Designing a nanobody against a Vulcanisaeta S1 domain

A histidine on a loop is the landmark of this site on the S1 RNA-binding domain-containing protein from Vulcanisaeta. Beside it, strands present tyrosines, aliphatic side chains and charges of both signs. All structures and effects here come from comparing computer predictions, not from measurement.

Target sequence: MMSKREEKVDDIKKNVLTVRVARKELPDIGELVIGTVYRILEHGAYVLLDEYGGLEAYAPINEVVQSWFHDIKDYLRPGQKTVFRVIRVDARRKLVDVSFRKVREEEKKKKS

Starting nanobody: EVQLVESGGGLVQAGGSLRLSCVASGITLSDNLLAWYRQPPGNERDWVATIRGKVPVYADSVKGRFTVSRDNAKNTLYLQMNSLEPEDTATYYCWDSTNDIWGQGTLVTVSS

Folding the sequences together gives this model.
């Protein structure tokens, strides 16, 4: 006959495995990620994070160009694959924002 | 039926204010990217403002004069337009990025 301690341990292990499986994986703030540019808009770019199953992220225009009078299309184009830095993660809303300009050339080479 | 409906447009004198509303029905407004665009008479549609989660971004031409916000209980996106100028005359549209739908537009006319 199983003791109450053995039943309790089995329940804990089951809950831990369930939590791990159900948890959505999101990148950390400051992490360098490989992204594929999906869509270019006046105000930013949508990027699919290759390492996160194509998780959609957003690069605001101020994180692509140094100033607003620069054209985002001079820096990014649809289909382009490059390195971004994660600058915001909203786990509740599953929103991830990334920066193109906050990646140094050395970091880009190492991540590639 | 899924739709976005803008309202609150009208005729206003330069220096005046208007508050535009965009009410969603058949869907919940996205926590992703929501946007306001405008189309001046005889011109192309221009971006005005975005809100992504709680973070707004504005086109330089409206920064400091316009405020985008949302009321989730009313499933509504707002654009508060202050210090209106004749060049703000346009049909204003809202856009929900997740559902890729546009409203029908509301006309704003600013007289000098």
């Amino acid at each position: 006959m199983m003791s109450k301690r053995e039943e309790k341990v089995d329940d804990i292990k089951k809950n831990v495995l369930t939590v791990r499986v159900a948890r959505k994986e999101l990148p950390d703030i400051g992490e360098l990620v490989i992204g594929t540019v999906y869509r270019i808009l006046e105000h930013g770019a949508y990027v699919l994070l290759d390492e996160y199953g194509g998780l959609e992220a957003y690069a605001p225009i101020n994180e692509v160009v140094q100033s607003w009078f620069h054209d985002i299309k001079d820096y990014l184009r649809p289909g382009q694959k490059t390195v971004f830095r994660v600058i915001r993660v909203d786990a509740r809303r599953k929103l991830v924002d990334v920066s193109f300009r906050k990646v140094r050339e050395e970091e880009k080479k190492k991540k590639s | 039926e899924v739709q976005l409906v803008e309202s609150g447009g009208g005729l206003v004198q330069a220096g005046g204010s208007l508050r535009l509303s965009c009410v969603a029905s058949g869907i919940t407004l996205s926590d992703n990217l929501l946007a306001w665009y405008r189309q001046p008479p005889g011109n192309e549609r221009d971006w005005v403002a975005t809100i992504r989660g709680k973070v707004p971004v504005y086109a330089d031409s409206v920064k400091g004069r316009f405020t985008v916000s949302r009321d989730n209980a009313k499933n509504t996106l707002y654009l508060q337009m202050n210090s209106l100028e004749p060049e703000d005359t346009a049909t204003y549209y809202c856009w929900d990025s997740t559902n890729d739908i546009w409203g029908q537009g509301t006309l704003v006319t600013v007289s000098s």

Numbering runs sequentially along each chain, not by an antibody scheme. The histidine is the target's His43, against which the binder's Leu33, Trp47 and Thr50 initially pack. Each mutant is built on the best design so far, the current lead. Mutated residues always belong to the binder, and the partners they touch belong to the target.

The first mutant changes Thr98 to Lys in CDR3, where threonine has no stable partner. Predicted affinity falls. The complex cannot be modelled reliably, so the contacts offer no explanation.

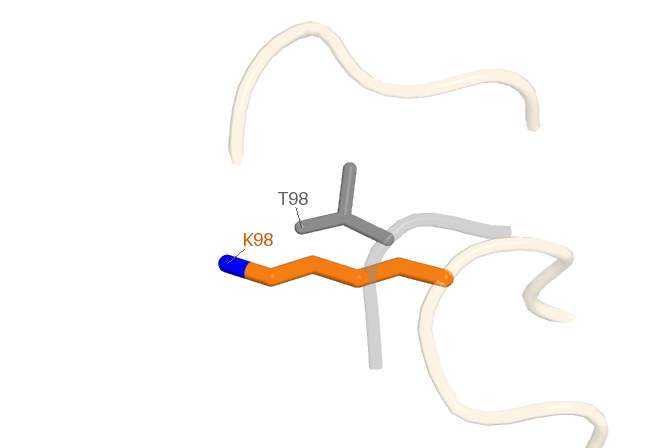
Thr98 to Lys, with no target residue near enough to draw; close-ups show old side chains gray, new ones orange and target residues blue. Dashes in these pictures mark polar contacts in a single prediction; the text counts only contacts that most of the models share.

Next come Arg52 to Tyr and Lys54 to Glu in CDR2. Arg52 packs against Tyr58 and Leu95, hydrogen-bonds to the Val96 backbone and forms a salt bridge with Asp97, though it lies near the positive Arg88. Lys54 sits near the like-charged Arg93. Computed binding goes down sharply, and the pose is uncertain. Losing the arginine's network may outweigh any relief of repulsion.

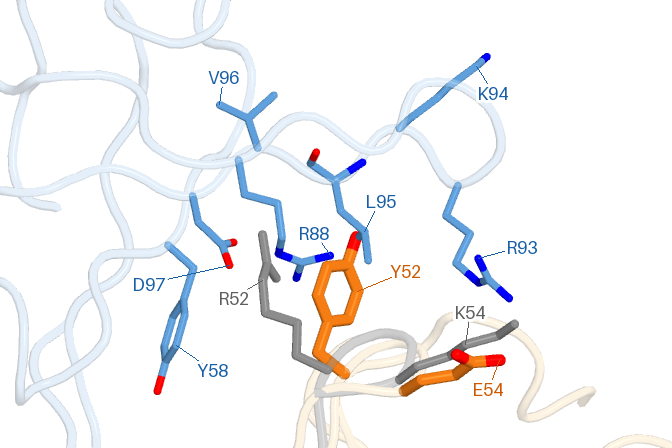
Arg52 to Tyr and Lys54 to Glu, overlaid on the lead's pose near Tyr58, Arg93 and Asp97.

Another mutant pairs Asn32 to Asp in CDR1 with Val55 to Trp in CDR2. Asn32 hydrogen-bonds to Glu56, and Val55 rests on Arg88. The result is a large predicted gain, and this becomes the current lead. Trp55 spreads across Arg88, Val89, Asp90, Leu95 and Asp97, while Asp32 packs against and hydrogen-bonds to Tyr46, despite the nearby negative Glu56. Arg52 also escapes its proximity to Arg88. The indole's broad coverage plausibly helps, though the two mutations share the credit.

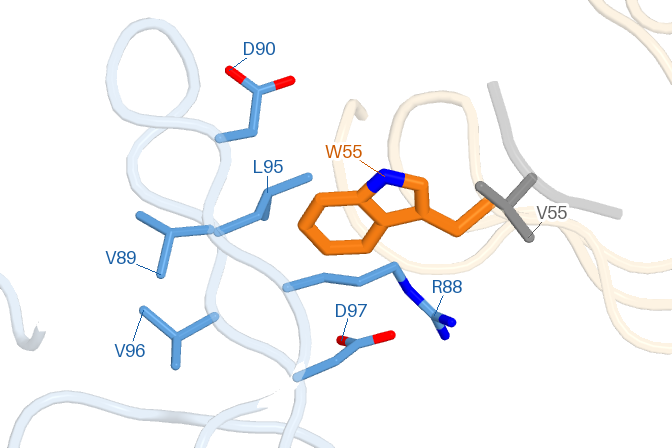
Val55 to Trp beside the target's Arg88, Val89, Asp90, Leu95 and Asp97.

Arg52 to Tyr is then combined with Trp55 to Val, replacing both the partner of Asp97 and the ring that covers Arg88 and Leu95. Predicted affinity is far lower. No dependable pose emerges, and either substitution could be responsible.

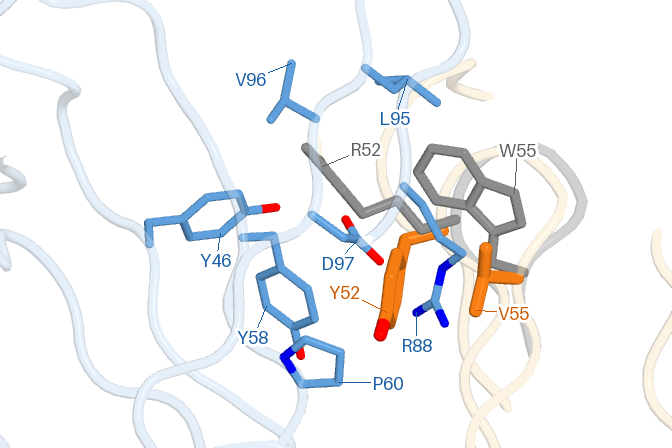
Arg52 to Tyr and Trp55 to Val, overlaid on the lead's pose near Tyr58, Arg88 and Asp97.

In CDR1, Asp32 to Ser and Leu33 to Thr replace residues that both touch Tyr46, with the leucine also against Tyr58. This mutant is predicted to bind much more weakly. Ser32 only grazes Leu95, and Thr33 hydrogen-bonds to Tyr46 without packing on either tyrosine. The binder's Trp95 picks up Leu41, but that apparently cannot make up for the uncovered rings.

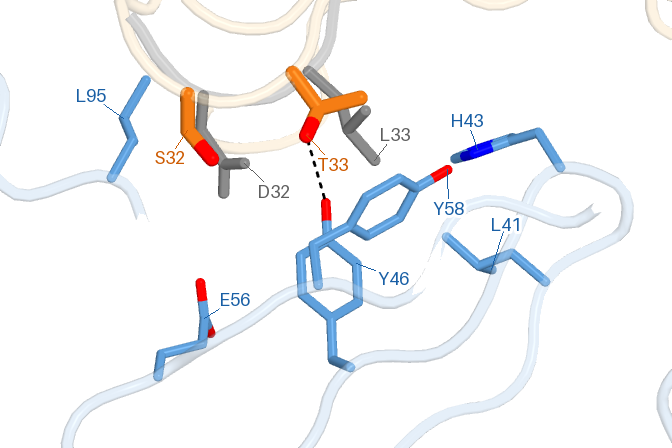
Asp32 to Ser and Leu33 to Thr near the target's Tyr46, Glu56 and Tyr58.

Trp55 to Leu puts a smaller hydrophobe on the patch around Arg88 and Leu95. The predicted loss is large. Leucine reaches only Arg88, and the binder's Arg52 gains a backbone hydrogen bond to that residue but again lies near its charge. This single mutation isolates the tryptophan's value and suggests that the patch needs breadth as well as hydrophobicity.

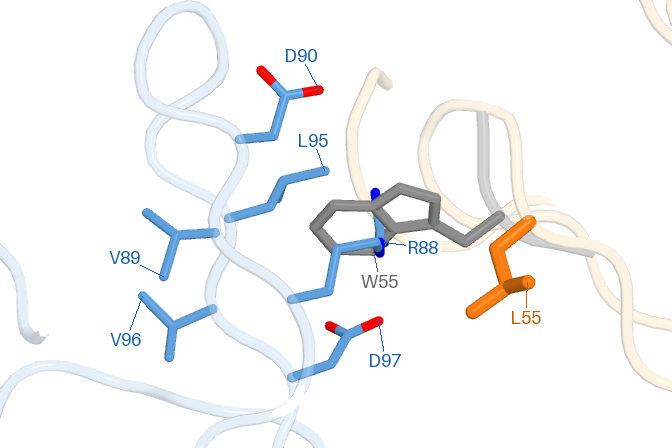
Trp55 to Leu beside the target's Arg88, Val89, Asp90 and Leu95.

Asp31 to Lys and Arg52 to Lys alter the salt bridges to Arg93 and Asp97, respectively. Predicted affinity falls steeply, with no trustworthy pose. Lys31 would bring a positive charge to Arg93, while Lys52 keeps its charge but lacks arginine's flat, multiply bonding tip. Either could be costly.

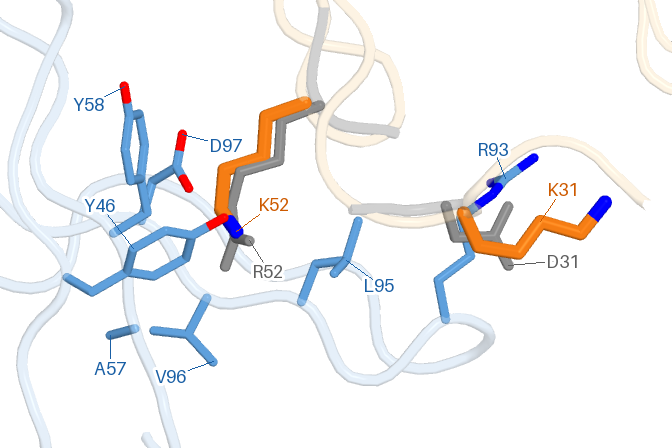
Asp31 to Lys and Arg52 to Lys, overlaid on the lead's pose near Arg93 and Asp97.

In CDR3, Trp95 to Arg accompanies Thr98 to Lys. The tryptophan only brushes His43, and the threonine has no steady contact. Predicted affinity rises, and both mutations are carried forward. Arg95 forms a salt bridge with Glu42, although the positive Arg39 is close, and Lys98 forms one with Glu56. The binder's Ser97 and Lys98 make backbone hydrogen bonds with Arg39, and its Tyr37 takes over from Trp47 against Glu42. Lys98 alone lowered computed binding in the starting design, so its effect seems to depend on Arg95 or on the mutations adopted since.

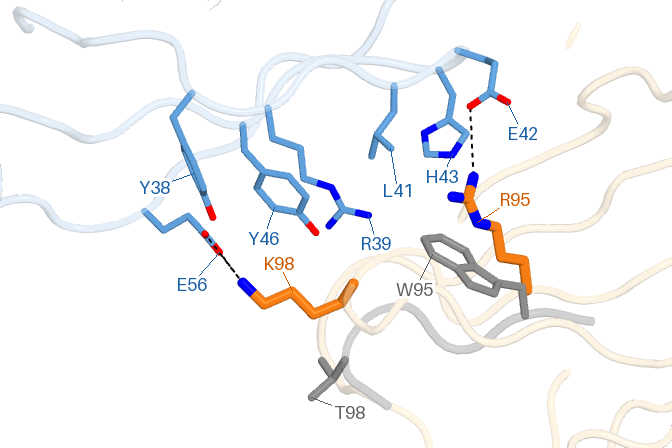
Trp95 to Arg and Thr98 to Lys near the target's Arg39, Glu42 and Glu56.

Leu33 to Gln and Arg52 to Pro come next. Leu33 lies against His43, Tyr46 and Tyr58, and Arg52 still reaches Val96 and Asp97. Computed binding goes far down, leaving the placement unresolved. Proline cannot supply arginine's polar bonds and may distort CDR2, so little can be concluded about glutamine.

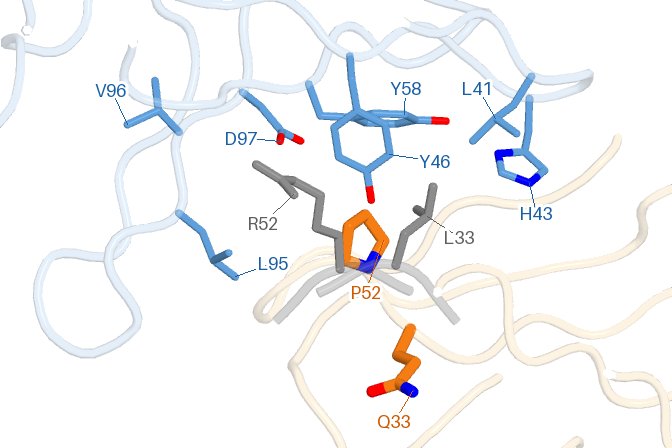
Leu33 to Gln and Arg52 to Pro, overlaid on the lead's pose near His43, Tyr58 and Asp97.

Leu33 to Asn puts an amide of similar size against the same histidine and tyrosines. The mutant is predicted to bind more tightly and becomes the current lead. Asn33 keeps the packing on His43 and Tyr58 and hydrogen-bonds to Tyr46, although the binder's Tyr37 loses its bond to His43. The likely advantage is adding a polar bond while keeping the packing, which Thr33 did not do in its double mutant.

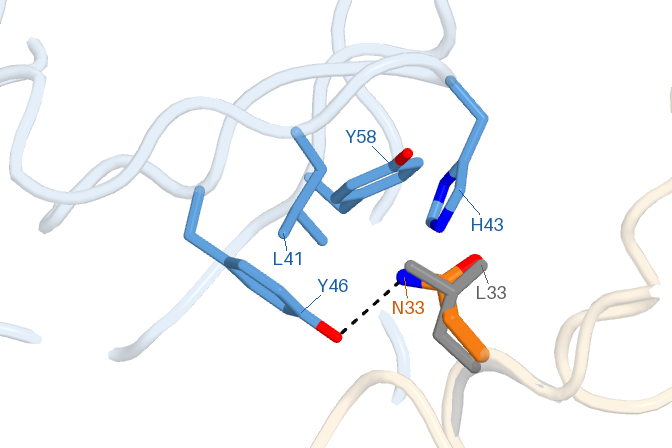
Leu33 to Asn among the target's Leu41, His43, Tyr46 and Tyr58.

Asp31 to Asn and Asn33 to Asp move a negative charge along CDR1. Asp31 pairs with Arg93, while Asn33 touches His43, Tyr46 and Tyr58. Predicted affinity is much lower. Asn31 merely skims Leu95, and Asp33 holds only Tyr46. The binder's Asp32 loses that tyrosine, and its Tyr37 loses a hydrogen bond to Glu42. The missing salt bridge and the adjacent aspartates may both unsettle the loop.

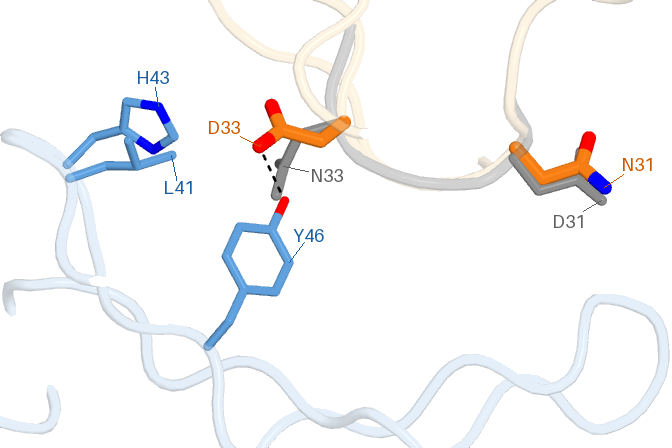
Asp31 to Asn and Asn33 to Asp near the target's Leu41, His43 and Tyr46, with the earlier binder overlaid on the new pose.

Ala35 to Val and Thr50 to Ala both concern His43, which the alanine scarcely reaches and the threonine packs against. Computed binding is essentially unchanged, and the current lead stays. Val35 now packs on the histidine while Ala50 hardly meets it. New binder contacts with Glu42, Pro60 and Trp68 appear to offset losses that include the Arg95 salt bridge and the Ser97 bond to Arg39.

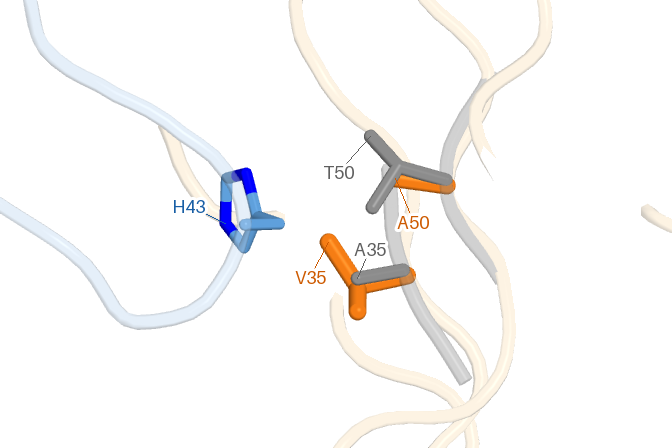
Ala35 to Val and Thr50 to Ala around the target's His43.

Arg52 to Leu offers a purely hydrophobic side chain where arginine packs on Tyr58 and Leu95 and bonds to Val96 and Asp97. A large predicted loss follows, with no reliable pose. Because nothing else changes, this shows the arginine's importance directly, and its polar bonds are a likely reason.

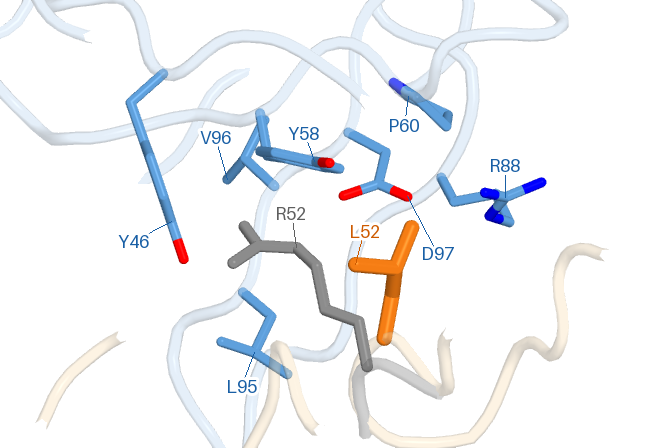
Arg52 to Leu, overlaid on the lead's pose near Tyr58, Leu95, Val96 and Asp97.

Asp31 to Glu lengthens the partner of Arg93, while Ser97 to Arg replaces a small residue hydrogen-bonded to His43 and, by a backbone bond, to Arg39. Predicted affinity falls a long way, and the binding mode is unclear. A bulky cation beside Arg39 is a plausible cause, but the longer acid cannot be excluded.

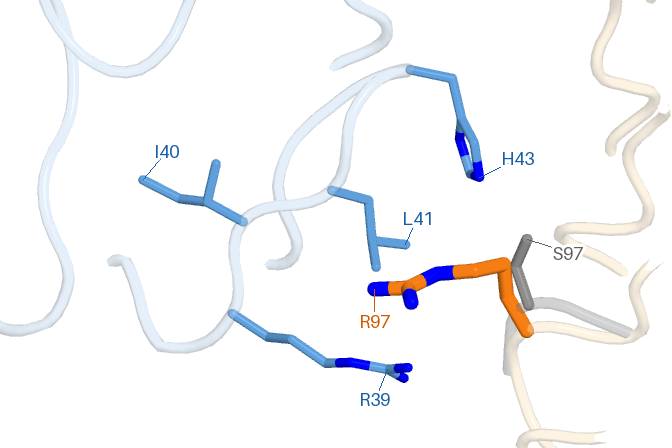
Ser97 to Arg, overlaid on the lead's pose near Arg39, Leu41 and His43.

Arg52 to His sets an imidazole in place of the side chain that runs past Tyr58 to Asp97. This mutant is predicted to bind far more weakly. Its pose is doubtful, but histidine, being shorter and mostly neutral, probably cannot maintain the salt bridge.

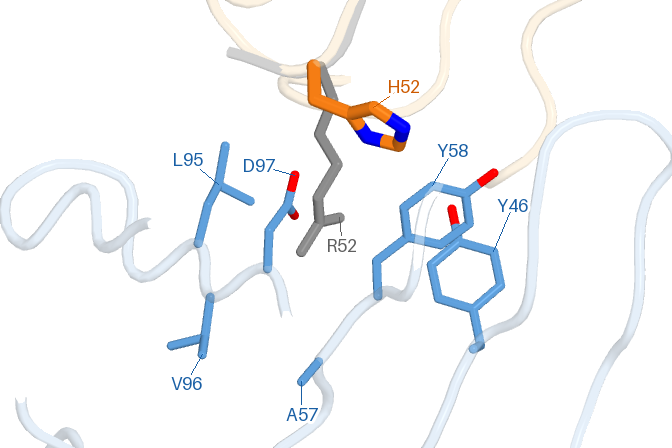
Arg52 to His, overlaid on the lead's pose near Tyr58, Val96 and Asp97.

Arg95 to Ser and Ser97 to Gly shorten the CDR3 residues that engage Glu42, Arg39 and His43. Computed binding goes down heavily. Ser95 finds no lasting partner, and Gly97 just brushes Arg39. The binder's Tyr37 also loses Glu42, and its Lys98 loses the backbone bond to Arg39, suggesting that these contacts support one another.

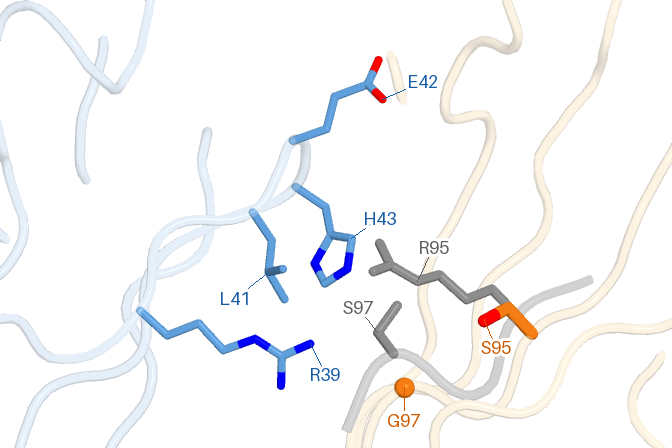
Arg95 to Ser and Ser97 to Gly near the target's Arg39, Glu42 and His43.

Thr50 to Arg with Arg52 to Ile shifts the arginine along CDR2, replacing the threonine on His43 and the partner of Asp97. Predicted affinity is far lower, and no convincing arrangement is found. The relocated arginine apparently cannot substitute for the original, and it may also crowd His43.

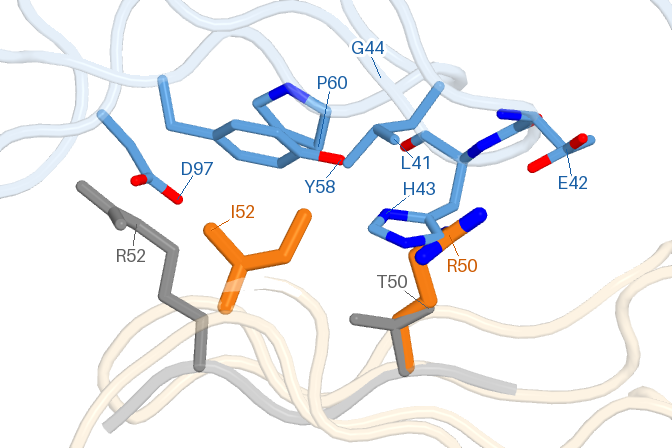
Thr50 to Arg and Arg52 to Ile, overlaid on the lead's pose near His43, Tyr58 and Asp97.

Ala35 to Thr enlarges a residue at the edge of His43, and Lys98 to His replaces one bonded to Arg39 and Glu56. The pair brings a large predicted loss. Thr35 packs against and hydrogen-bonds to His43, but His98 has no stable contact, and the binder's Arg95 loses its salt bridge to Glu42. That bridge also disappeared with Val35, so a larger residue at 35 may interfere with it.

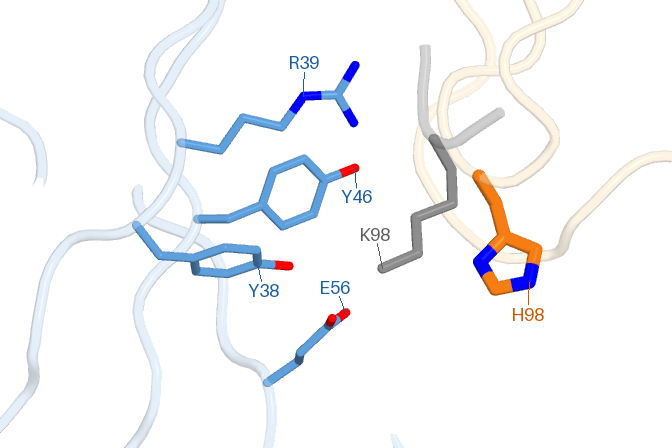
Lys98 to His near the target's Tyr38, Arg39, Tyr46 and Glu56.

Gly53 to Pro changes a CDR2 residue that lightly touches Arg93 and Leu95. Predicted affinity falls sharply, and the pose becomes unreliable. Such faint contacts do not explain this, but proline may forbid a backbone shape that positions the binder's Arg52 and Trp55.

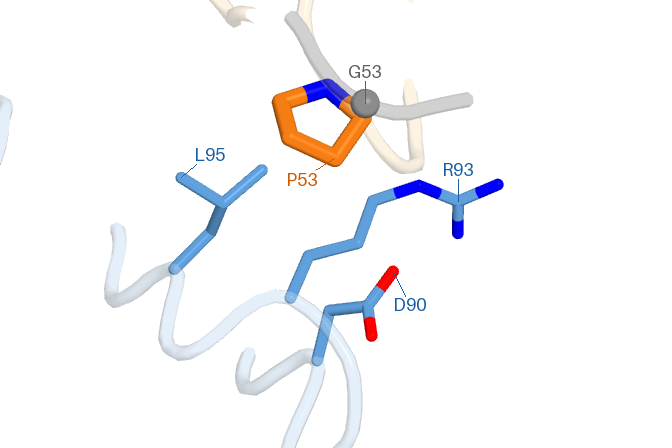
Gly53 to Pro, overlaid on the lead's pose near Asp90, Arg93 and Leu95.

The best design overall carries Asn32 to Asp, Leu33 to Asn, Val55 to Trp, Trp95 to Arg and Thr98 to Lys. Its predicted affinity is far higher than that of the starting nanobody, and its interface is modelled with confidence.

Final nanobody: EVQLVESGGGLVQAGGSLRLSCVASGITLSDDNLAWYRQPPGNERDWVATIRGKWPVYADSVKGRFTVSRDNAKNTLYLQMNSLEPEDTATYYCRDSKNDIWGQGTLVTVSS

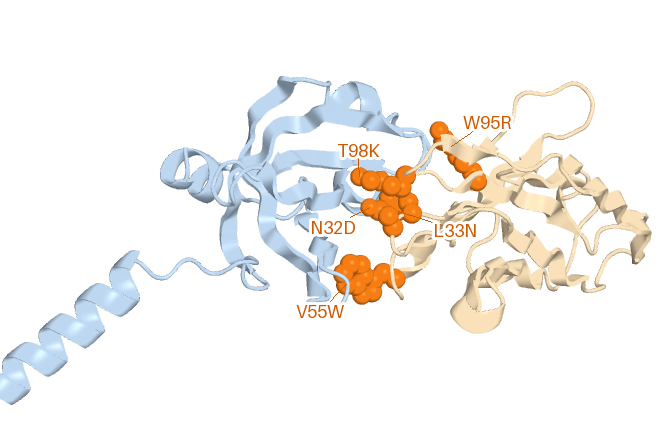
The final complex, with the target pale blue, the binder pale orange and side chains that differ from the start as orange spheres.

The predictions favor a CDR2 with arginine at 52 for the target's Val96 backbone and Asp97, glycine at 53, and a broad tryptophan at 55 over the target's Arg88 and Leu95. In CDR1 they favor aspartate at 31 for Arg93, aspartate at 32 for Tyr46, and asparagine at 33 to bond with Tyr46 while packing on His43 and Tyr58. In CDR3 they favor arginine at 95 and lysine at 98 together, facing Glu42 and Glu56, with a small serine at 97 bonding to Arg39 and His43. The binder's framework contributes Tyr37 on Glu42, Trp47 on His43 and Ile61, and Asp60 on Trp68.

The predictions argue most clearly against replacing the binder's Arg52, shrinking Trp55 or putting proline at 53. Paired mutations also suggest avoiding a positive charge at 31, an acid at 33, a bulky cation at 97 and any extra contact with His43 that costs the CDR3 salt bridges.